Target, an HPt domain-containing protein from Pseudomonadota: MIKPFILDKSVILERLGGDEEIYSMMLDMFLQDVDNNCAALQAAAASGDQALLQREAHTVKGLLATFSDDAGAAVAFTLEQQARAGRQAEAASLVTAVVARIGEVAGVLRGQSGG

Starting design, a 65-residue minibinder: SSLAENIATGEGLTPAQRVALAESRRLHRMIKREFRKAKRYGPSPEAWMRVLRLIGQLQRAQAAL

Predicted complex (target, then binder):
Amino acid sequence: MIKPFILDKSVILERLGGDEEIYSMMLDMFLQDVDNNCAALQAAAASGDQALLQREAHTVKGLLATFSDDAGAAVAFTLEQQARAGRQAEAASLVTAVVARIGEVAGVLRGQSGG
Amino acid sequence: SSLAENIATGEGLTPAQRVALAESRRLHRMIKREFRKAKRYGPSPEAWMRVLRLIGQLQRAQAAL
């Protein structure tokens, strides 16, 4: 339903002042933390802890935006808003979408990390 | 001279650009430090939020150049 993630490294680098080391560190940290971010979203949704889910969604929104994944960041923002509103069924549906998107982004980044 | 040349030499920058350049360099150091800590000690949501905040500040400093 949302647009596929397409990595544009040059756009990301421009935002980082051209710093390749920061780009590499950001990519490595994201890839290292994929399973933890997905598990945290899922656990927060399962627990019914609305504030925790809101905080986890906010973090993921920032992560996806950092890689210029505006479409993915928008889904994470919607999740954040549904969690704040206490709309548990809507939030659970969006957690599935955000988890899938994190996996998609990770797959693309791994395909580009041969440098 | 181009903006890229002025950044490299430090010449031809307005006072506002000099502030933005200094801030950008400080933020680069802080961001690298945070990533090194996260690599050593494991990332956490709090560590992510600190890094993301610093990157946002860096983007703003870069936009002011």

The site is mostly helical. It includes an acidic patch (target D19 and E21) beside the loop at target G17, a nonpolar stretch (target I22, M25, M26, M29 and F30), and a helix bearing target R55, E56, T59, G62 and L63. The binder meets it mainly with its second and third helices. Below, target residues are labelled as such, and all others are the binder's. All structures are computer models, and their effects on binding are predicted rather than measured.

## Mutant 1: K32Y and F35Y

With K32Y and F35Y, predicted binding is on par with the starting design, which is retained. Both positions lie in helix 2. Y32 trades salt bridges to target D19 and E21 for a hydrogen bond to target D19. Y35 leaves target M26 and M29 and hydrogen-bonds to target D28. The binder shifts, and new nonpolar contacts from V51, L52 and I55 may offset the losses.

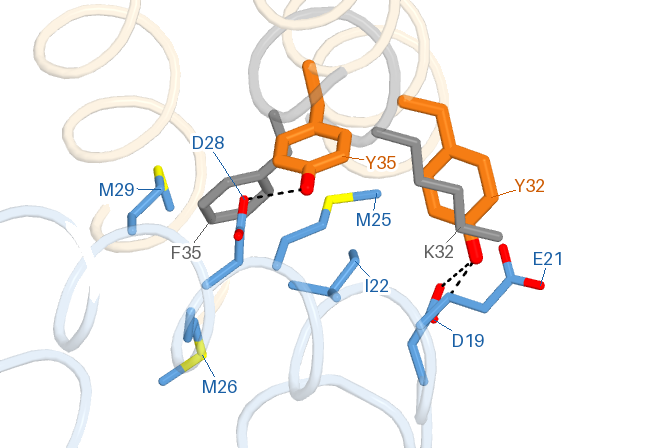
K32Y and F35Y near target D19, E21, M25 and D28, with old side chains gray, new ones orange and target residues blue. Dashes in these pictures mark polar contacts in a single prediction; the discussion ignores those that don't recur across predictions.

## Mutant 2: R36A and M49F

Given R36A and M49F, computed binding drops. In helix 2, A36 gives up a salt bridge to target E21 and contact with target M25. In helix 3, F49 touches target H58 and G62, where methionine touched target H58 and T59. W48 also loses its hydrogen bond to target D33. Either replacement could be responsible.

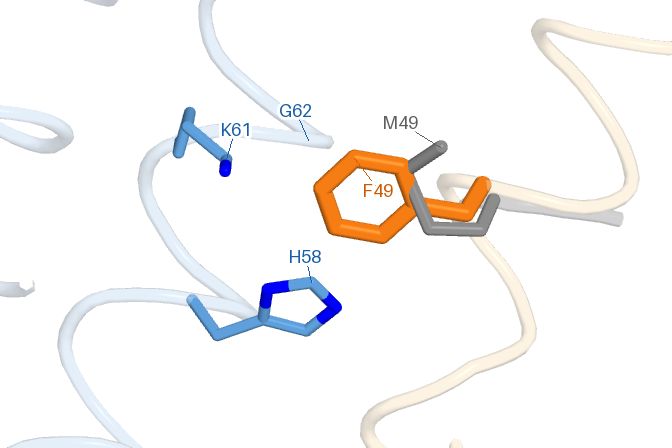
M49F beside target H58, K61 and G62, with the old binder superimposed on the new pose.

## Mutant 3: M49E and Q62L

For M49E and Q62L, modelled binding improves, and this mutant becomes the best design so far. E49 has no persistent partner here, L62 in helix 3 rests against target G17 as glutamine did, and loop residue P43 gains contact with target Q32. These small changes do not clearly explain the gain.

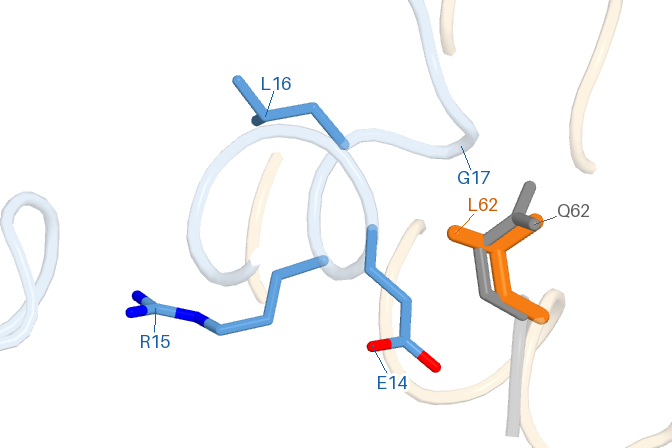
Q62L beside target R15, L16 and G17.

## Mutant 4: I31W and W48E

Checked in silico, I31W with W48E looks like a severe downgrade. No reliable pose emerges, so the new contacts are unknown. I31 in helix 2 lay against target I22, while W48 in helix 3 covered target M29, F30, T59 and L63 and hydrogen-bonded to target D33. Burying a carboxylate there is plausibly costly, although W31 may also be too bulky.

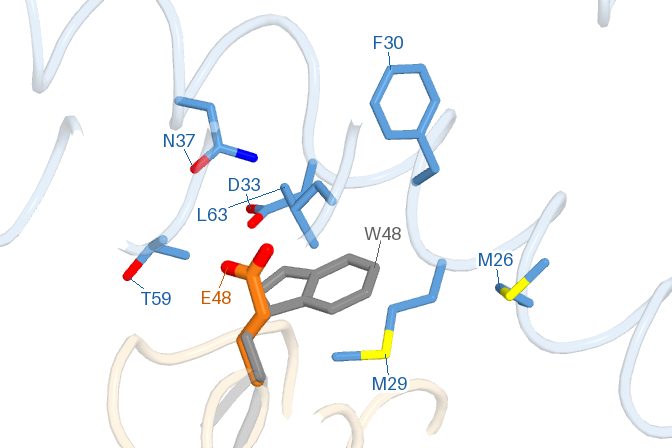
W48E among target M29, F30, D33 and L63, with the mutant superimposed on the earlier pose.

## Mutant 5: H28K

The predicted grip of the H28K mutant tightens, making it the best design so far. This helix 2 position stays against target D19 and I22, but its hydrogen bond moves from the backbone of target L16 to that of target G17. Lysine's reach and positive charge probably suit this loop and the acidic patch beside it.

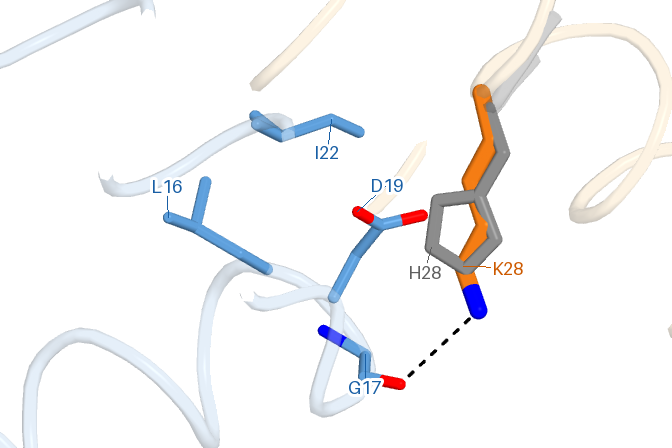
H28K near target L16, G17, D19 and I22.

## Mutant 6: L52Y and L58Y

In models of the complex, the mutant with L52Y and L58Y binds less favorably than the best design so far. In helix 3, Y52 moves from target G62 to target M29, L63 and T66, while Y58 leaves target L16 for target I22 and a hydrogen bond to target D19. The larger rings may force the accompanying shift in pose. K28 gains salt bridges but loses its backbone hydrogen bond, and K32 loses its bridge to target D19.

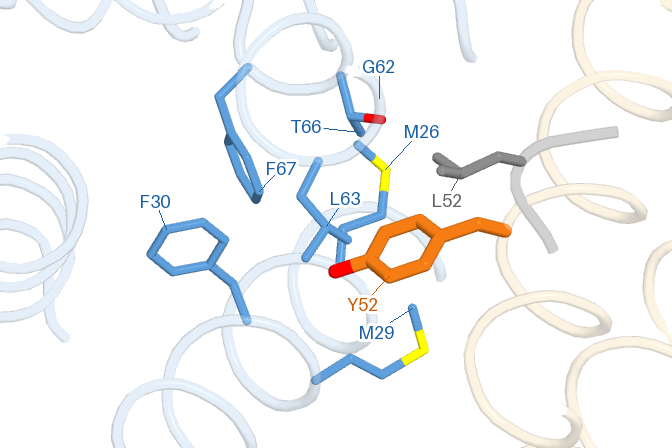
L52Y near target M29, G62, L63 and T66.

## Mutant 7: R36K and G42A

With R36K and G42A, predicted binding is looser. K36 still touches target M25 but, despite its charge, forms no salt bridge with target E21. Loop position 42 only grazes target Q32 either way. The missing bridge is a plausible cause, as in mutant 2, though the loop may also need glycine's flexibility.

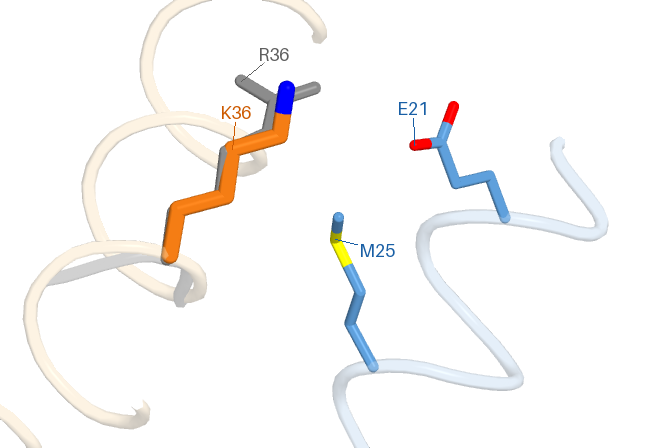
R36K beside target E21 and M25.

## Mutant 8: K28I

Given K28I, computed binding falls. Isoleucine keeps contact with target I22 but loses target D19 and the hydrogen bond to target G17. A short, branched hydrocarbon seems a poor match for this polar edge.

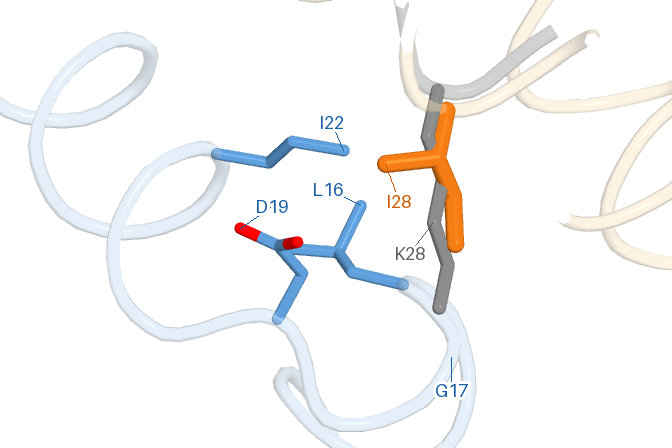
K28I near target G17, D19 and I22.

## Mutant 9: F35L and L62Q

For F35L and L62Q, modelled binding holds, and neither is adopted. L35 keeps target M25 and M26 but no longer reaches target M29, while new contacts from V51 and I55 to target M26 may compensate. Q62 still touches target G17, so leucine does not appear essential there.

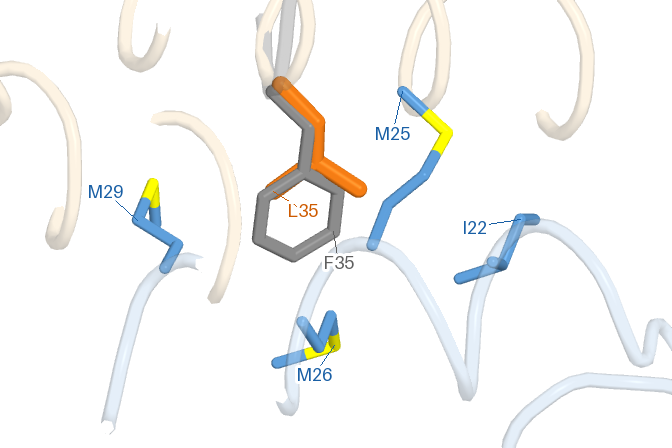
F35L against target M25, M26 and M29.

## Mutant 10: K32E and P45S

In silico, K32E with P45S looks like a major downgrade. E32 places a negative charge beside target D19 and E21, where lysine formed salt bridges, and K28 loses its hold on the target loop. S45, early in helix 3, gains a hydrogen bond to target E56. Since neutral Y32 was tolerated in mutant 1, repulsion is a likelier cause than the lost bridges alone.

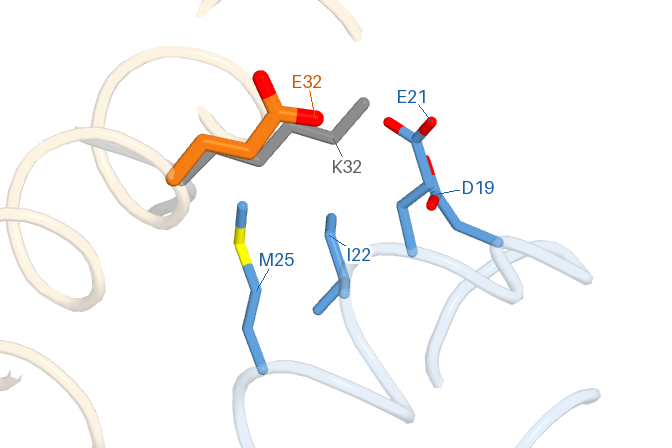
K32E beside target D19, E21, I22 and M25.

## Mutant 11: A47W and Q59Y

With A47W and Q59Y, the predicted grip neither tightens nor loosens, and both are set aside. In helix 3, W47 leans on target M29, which alanine only brushed, and Y59 lies against target R15 as glutamine did. R36 loses contact with target M25, perhaps cancelling any benefit from the added rings.

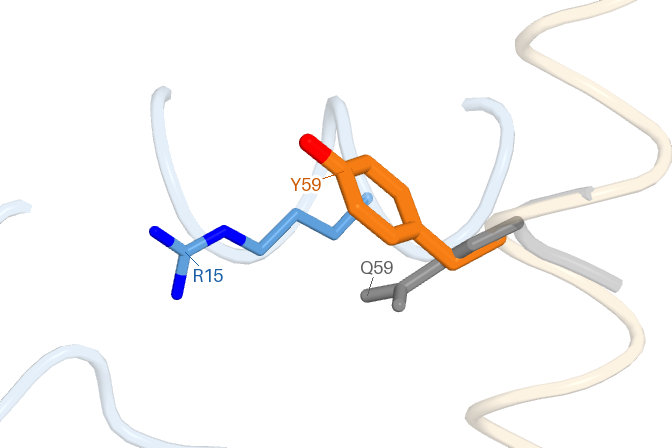
Q59Y beside target R15.

## Mutant 12: A38M and P45R

In the modelled complex, the mutant with A38M and P45R binds more favorably and becomes the best design so far. M38 in helix 2 offers target M29 a larger nonpolar side chain. Proline hardly reached the target, whereas R45 forms a salt bridge with target E56 and lies along target R55 despite their like charges. W48 gains target M26, and L52 gains target T59 and L63. This suggests a snugger fit, but neither replacement can take sole credit.

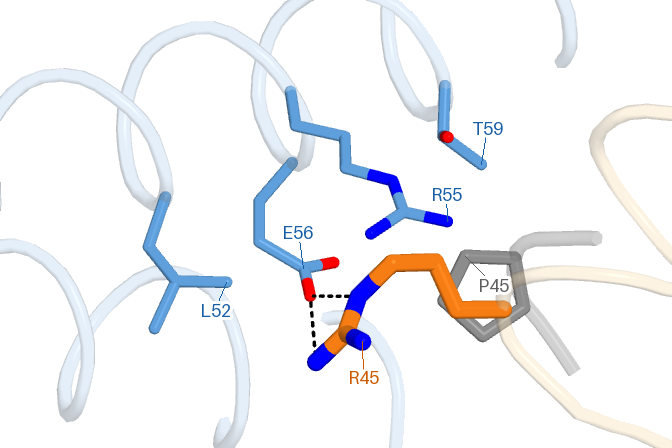
P45R near target R55, E56 and T59.

## Mutant 13: K28R

With K28R, predicted binding is on par with the best design so far, so lysine stays. Arginine exchanges the hydrogen bond to target G17 for a salt bridge with target D19, still touching target I22. Either long, positive side chain appears to suit this position.

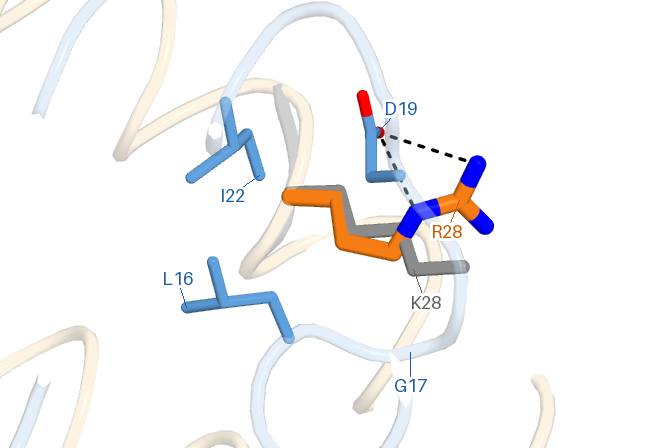
K28R near target G17, D19 and I22.

## Mutant 14: M38V and R45D

Given M38V and R45D, computed binding drops. The smaller V38 still touches target M29, but D45 puts a like charge beside target E56 in place of a salt bridge. W48 and L52 lose the contacts gained in mutant 12. Reduced packing, repulsion or both may be at work.

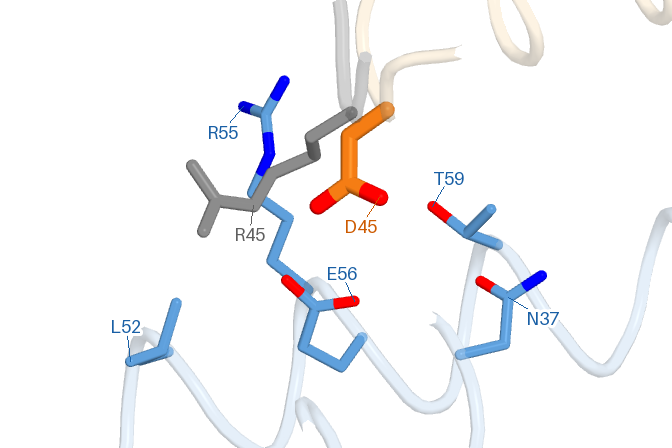
R45D near target R55, E56 and T59.

## Mutant 15: E46D

For E46D, modelled binding holds, and glutamate is kept. Both acids form a salt bridge from helix 3 to target R55, so side-chain length seems to matter little.

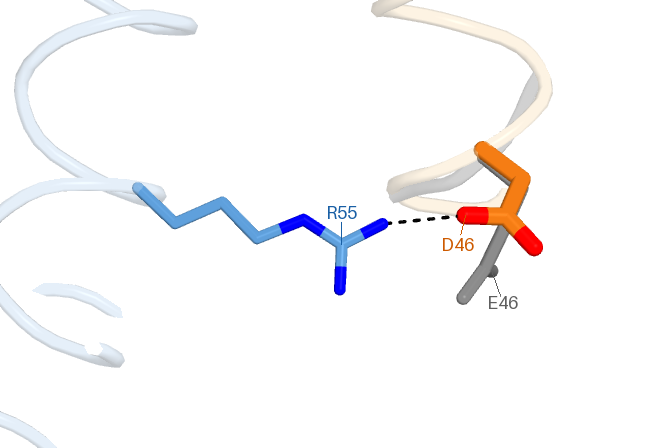
E46D beside target R55.

## Mutant 16: R45E and E46R

Checked in silico, R45E with E46R looks like an even trade and is not adopted. E45 takes over the salt bridge to target R55, though it sits near the like charge of target E56, and R46 finds no lasting partner. With both target charges nearby, position 45 can apparently pair with either.

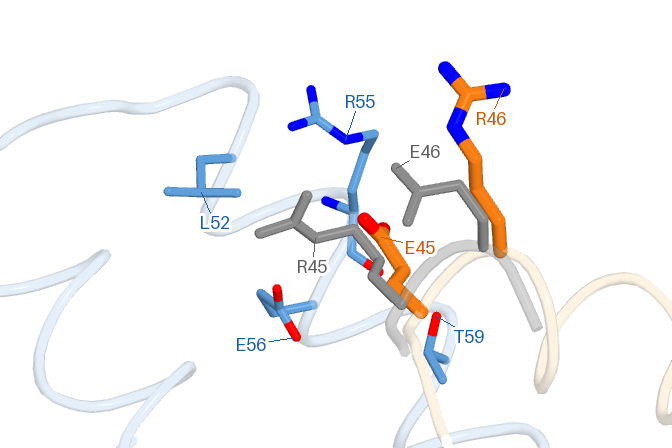
R45E and E46R near target R55 and E56.

## Mutant 17: R45S and L52F

The predicted grip with R45S and L52F is unchanged, and neither is kept. S45 hydrogen-bonds to target T59 instead of bridging to target E56. F52 retains target G62 and L63 but loses target T59. The salt bridge from position 45 thus looks dispensable, at least alongside F52.

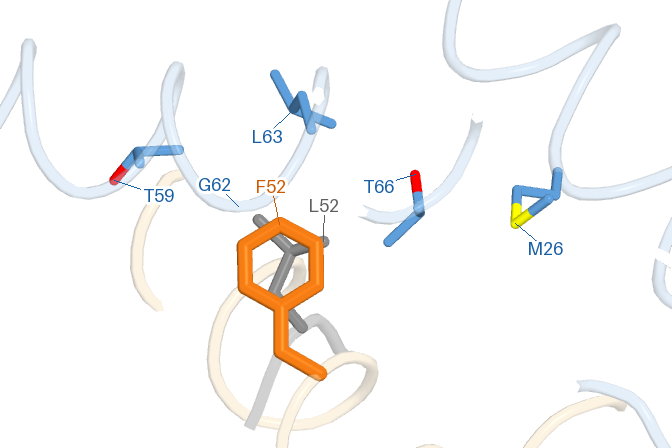
L52F near target T59, G62 and L63.

## Mutant 18: W48Y

In models of the complex, the W48Y mutant binds less favorably. Tyrosine keeps target M29, T59 and L63 but loses target M26 and F30, and hydrogen-bonds to target N37 instead of D33. Some contacts from K28 and K32 also lapse. The larger indole probably fills this hollow better, and new hydrogen bonds from R45 and E49 do not make up the difference.

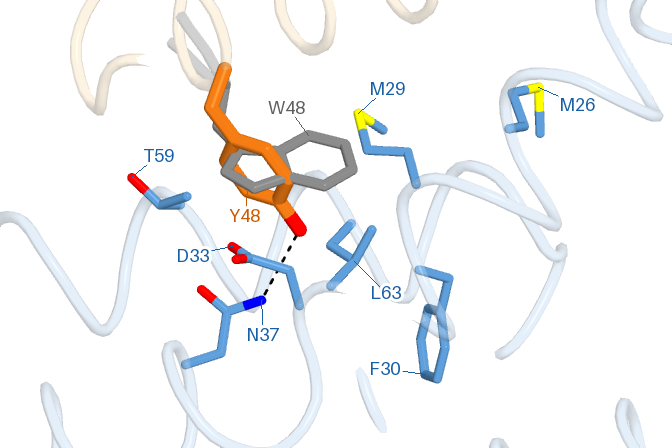
W48Y among target M26, M29, F30, D33 and N37.

## Mutant 19: E46Y

With E46Y, predicted binding is about level, and the replacement is not adopted. Y46 makes no stable contact, so the salt bridge from this position to target R55 is lost, and W48 leaves target M26. That bridge appears to contribute little.

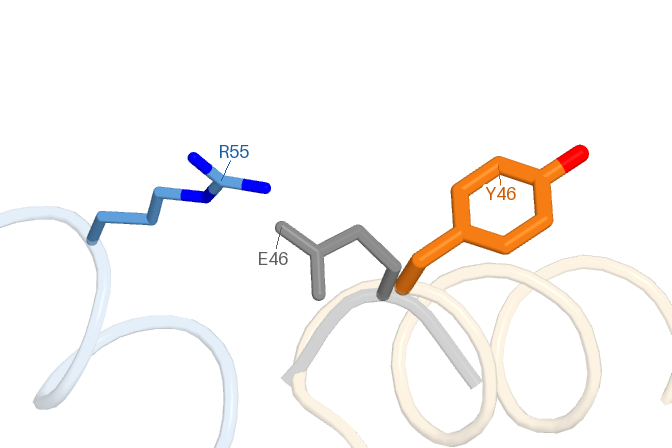
E46Y near target R55.

## Design and site preferences

The best design overall is mutant 12, which carries H28K, A38M, P45R, M49E and Q62L and is predicted to bind far better than the starting design. Its interface is modelled with confidence, and here E49 also forms a salt bridge with target R55.

Final sequence: SSLAENIATGEGLTPAQRVALAESRRLKRMIKREFRKMKRYGPSREAWERVLRLIGQLQRALAAL

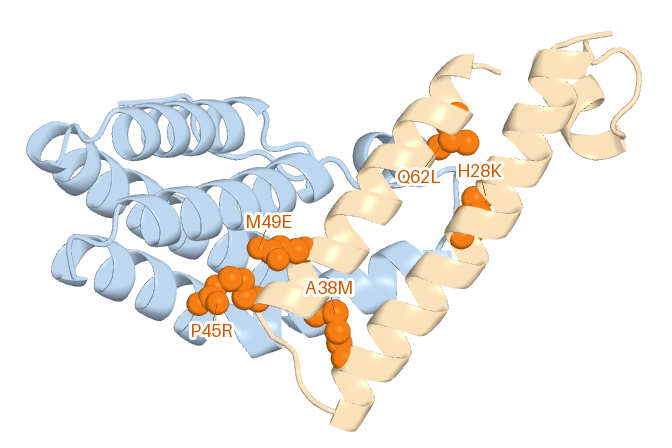
The final complex, with the target pale blue, the binder pale orange and side chains that differ from the start as orange spheres.

The predictions favor a nonpolar center built on W48, whose indole spans target M26, M29, F30, T59 and L63 and hydrogen-bonds to target D33. Nonpolar side chains at 31, 35, 38, 52 and 58 extend the interface, with some latitude: leucine at 35 and phenylalanine at 52 are each tolerated within a pair. Methionine at 38 is favored, though only tested with a change at 45.

Toward target G17, D19 and E21, the predictions favor long, positive side chains: lysine or arginine at 28, lysine at 32 (tyrosine also passes within a pair) and probably arginine at 36. Positions 45 and 46, near target R55 and E56, are more permissive, and extra aromatic bulk at 47 and 59 brings no predicted gain.

The clearest replacements to avoid are isoleucine at 28 and tyrosine at 48. Paired replacements also argue against acids at 32 or 48, tryptophan at 31, tyrosines at both 52 and 58, and valine at 38 with aspartate at 45.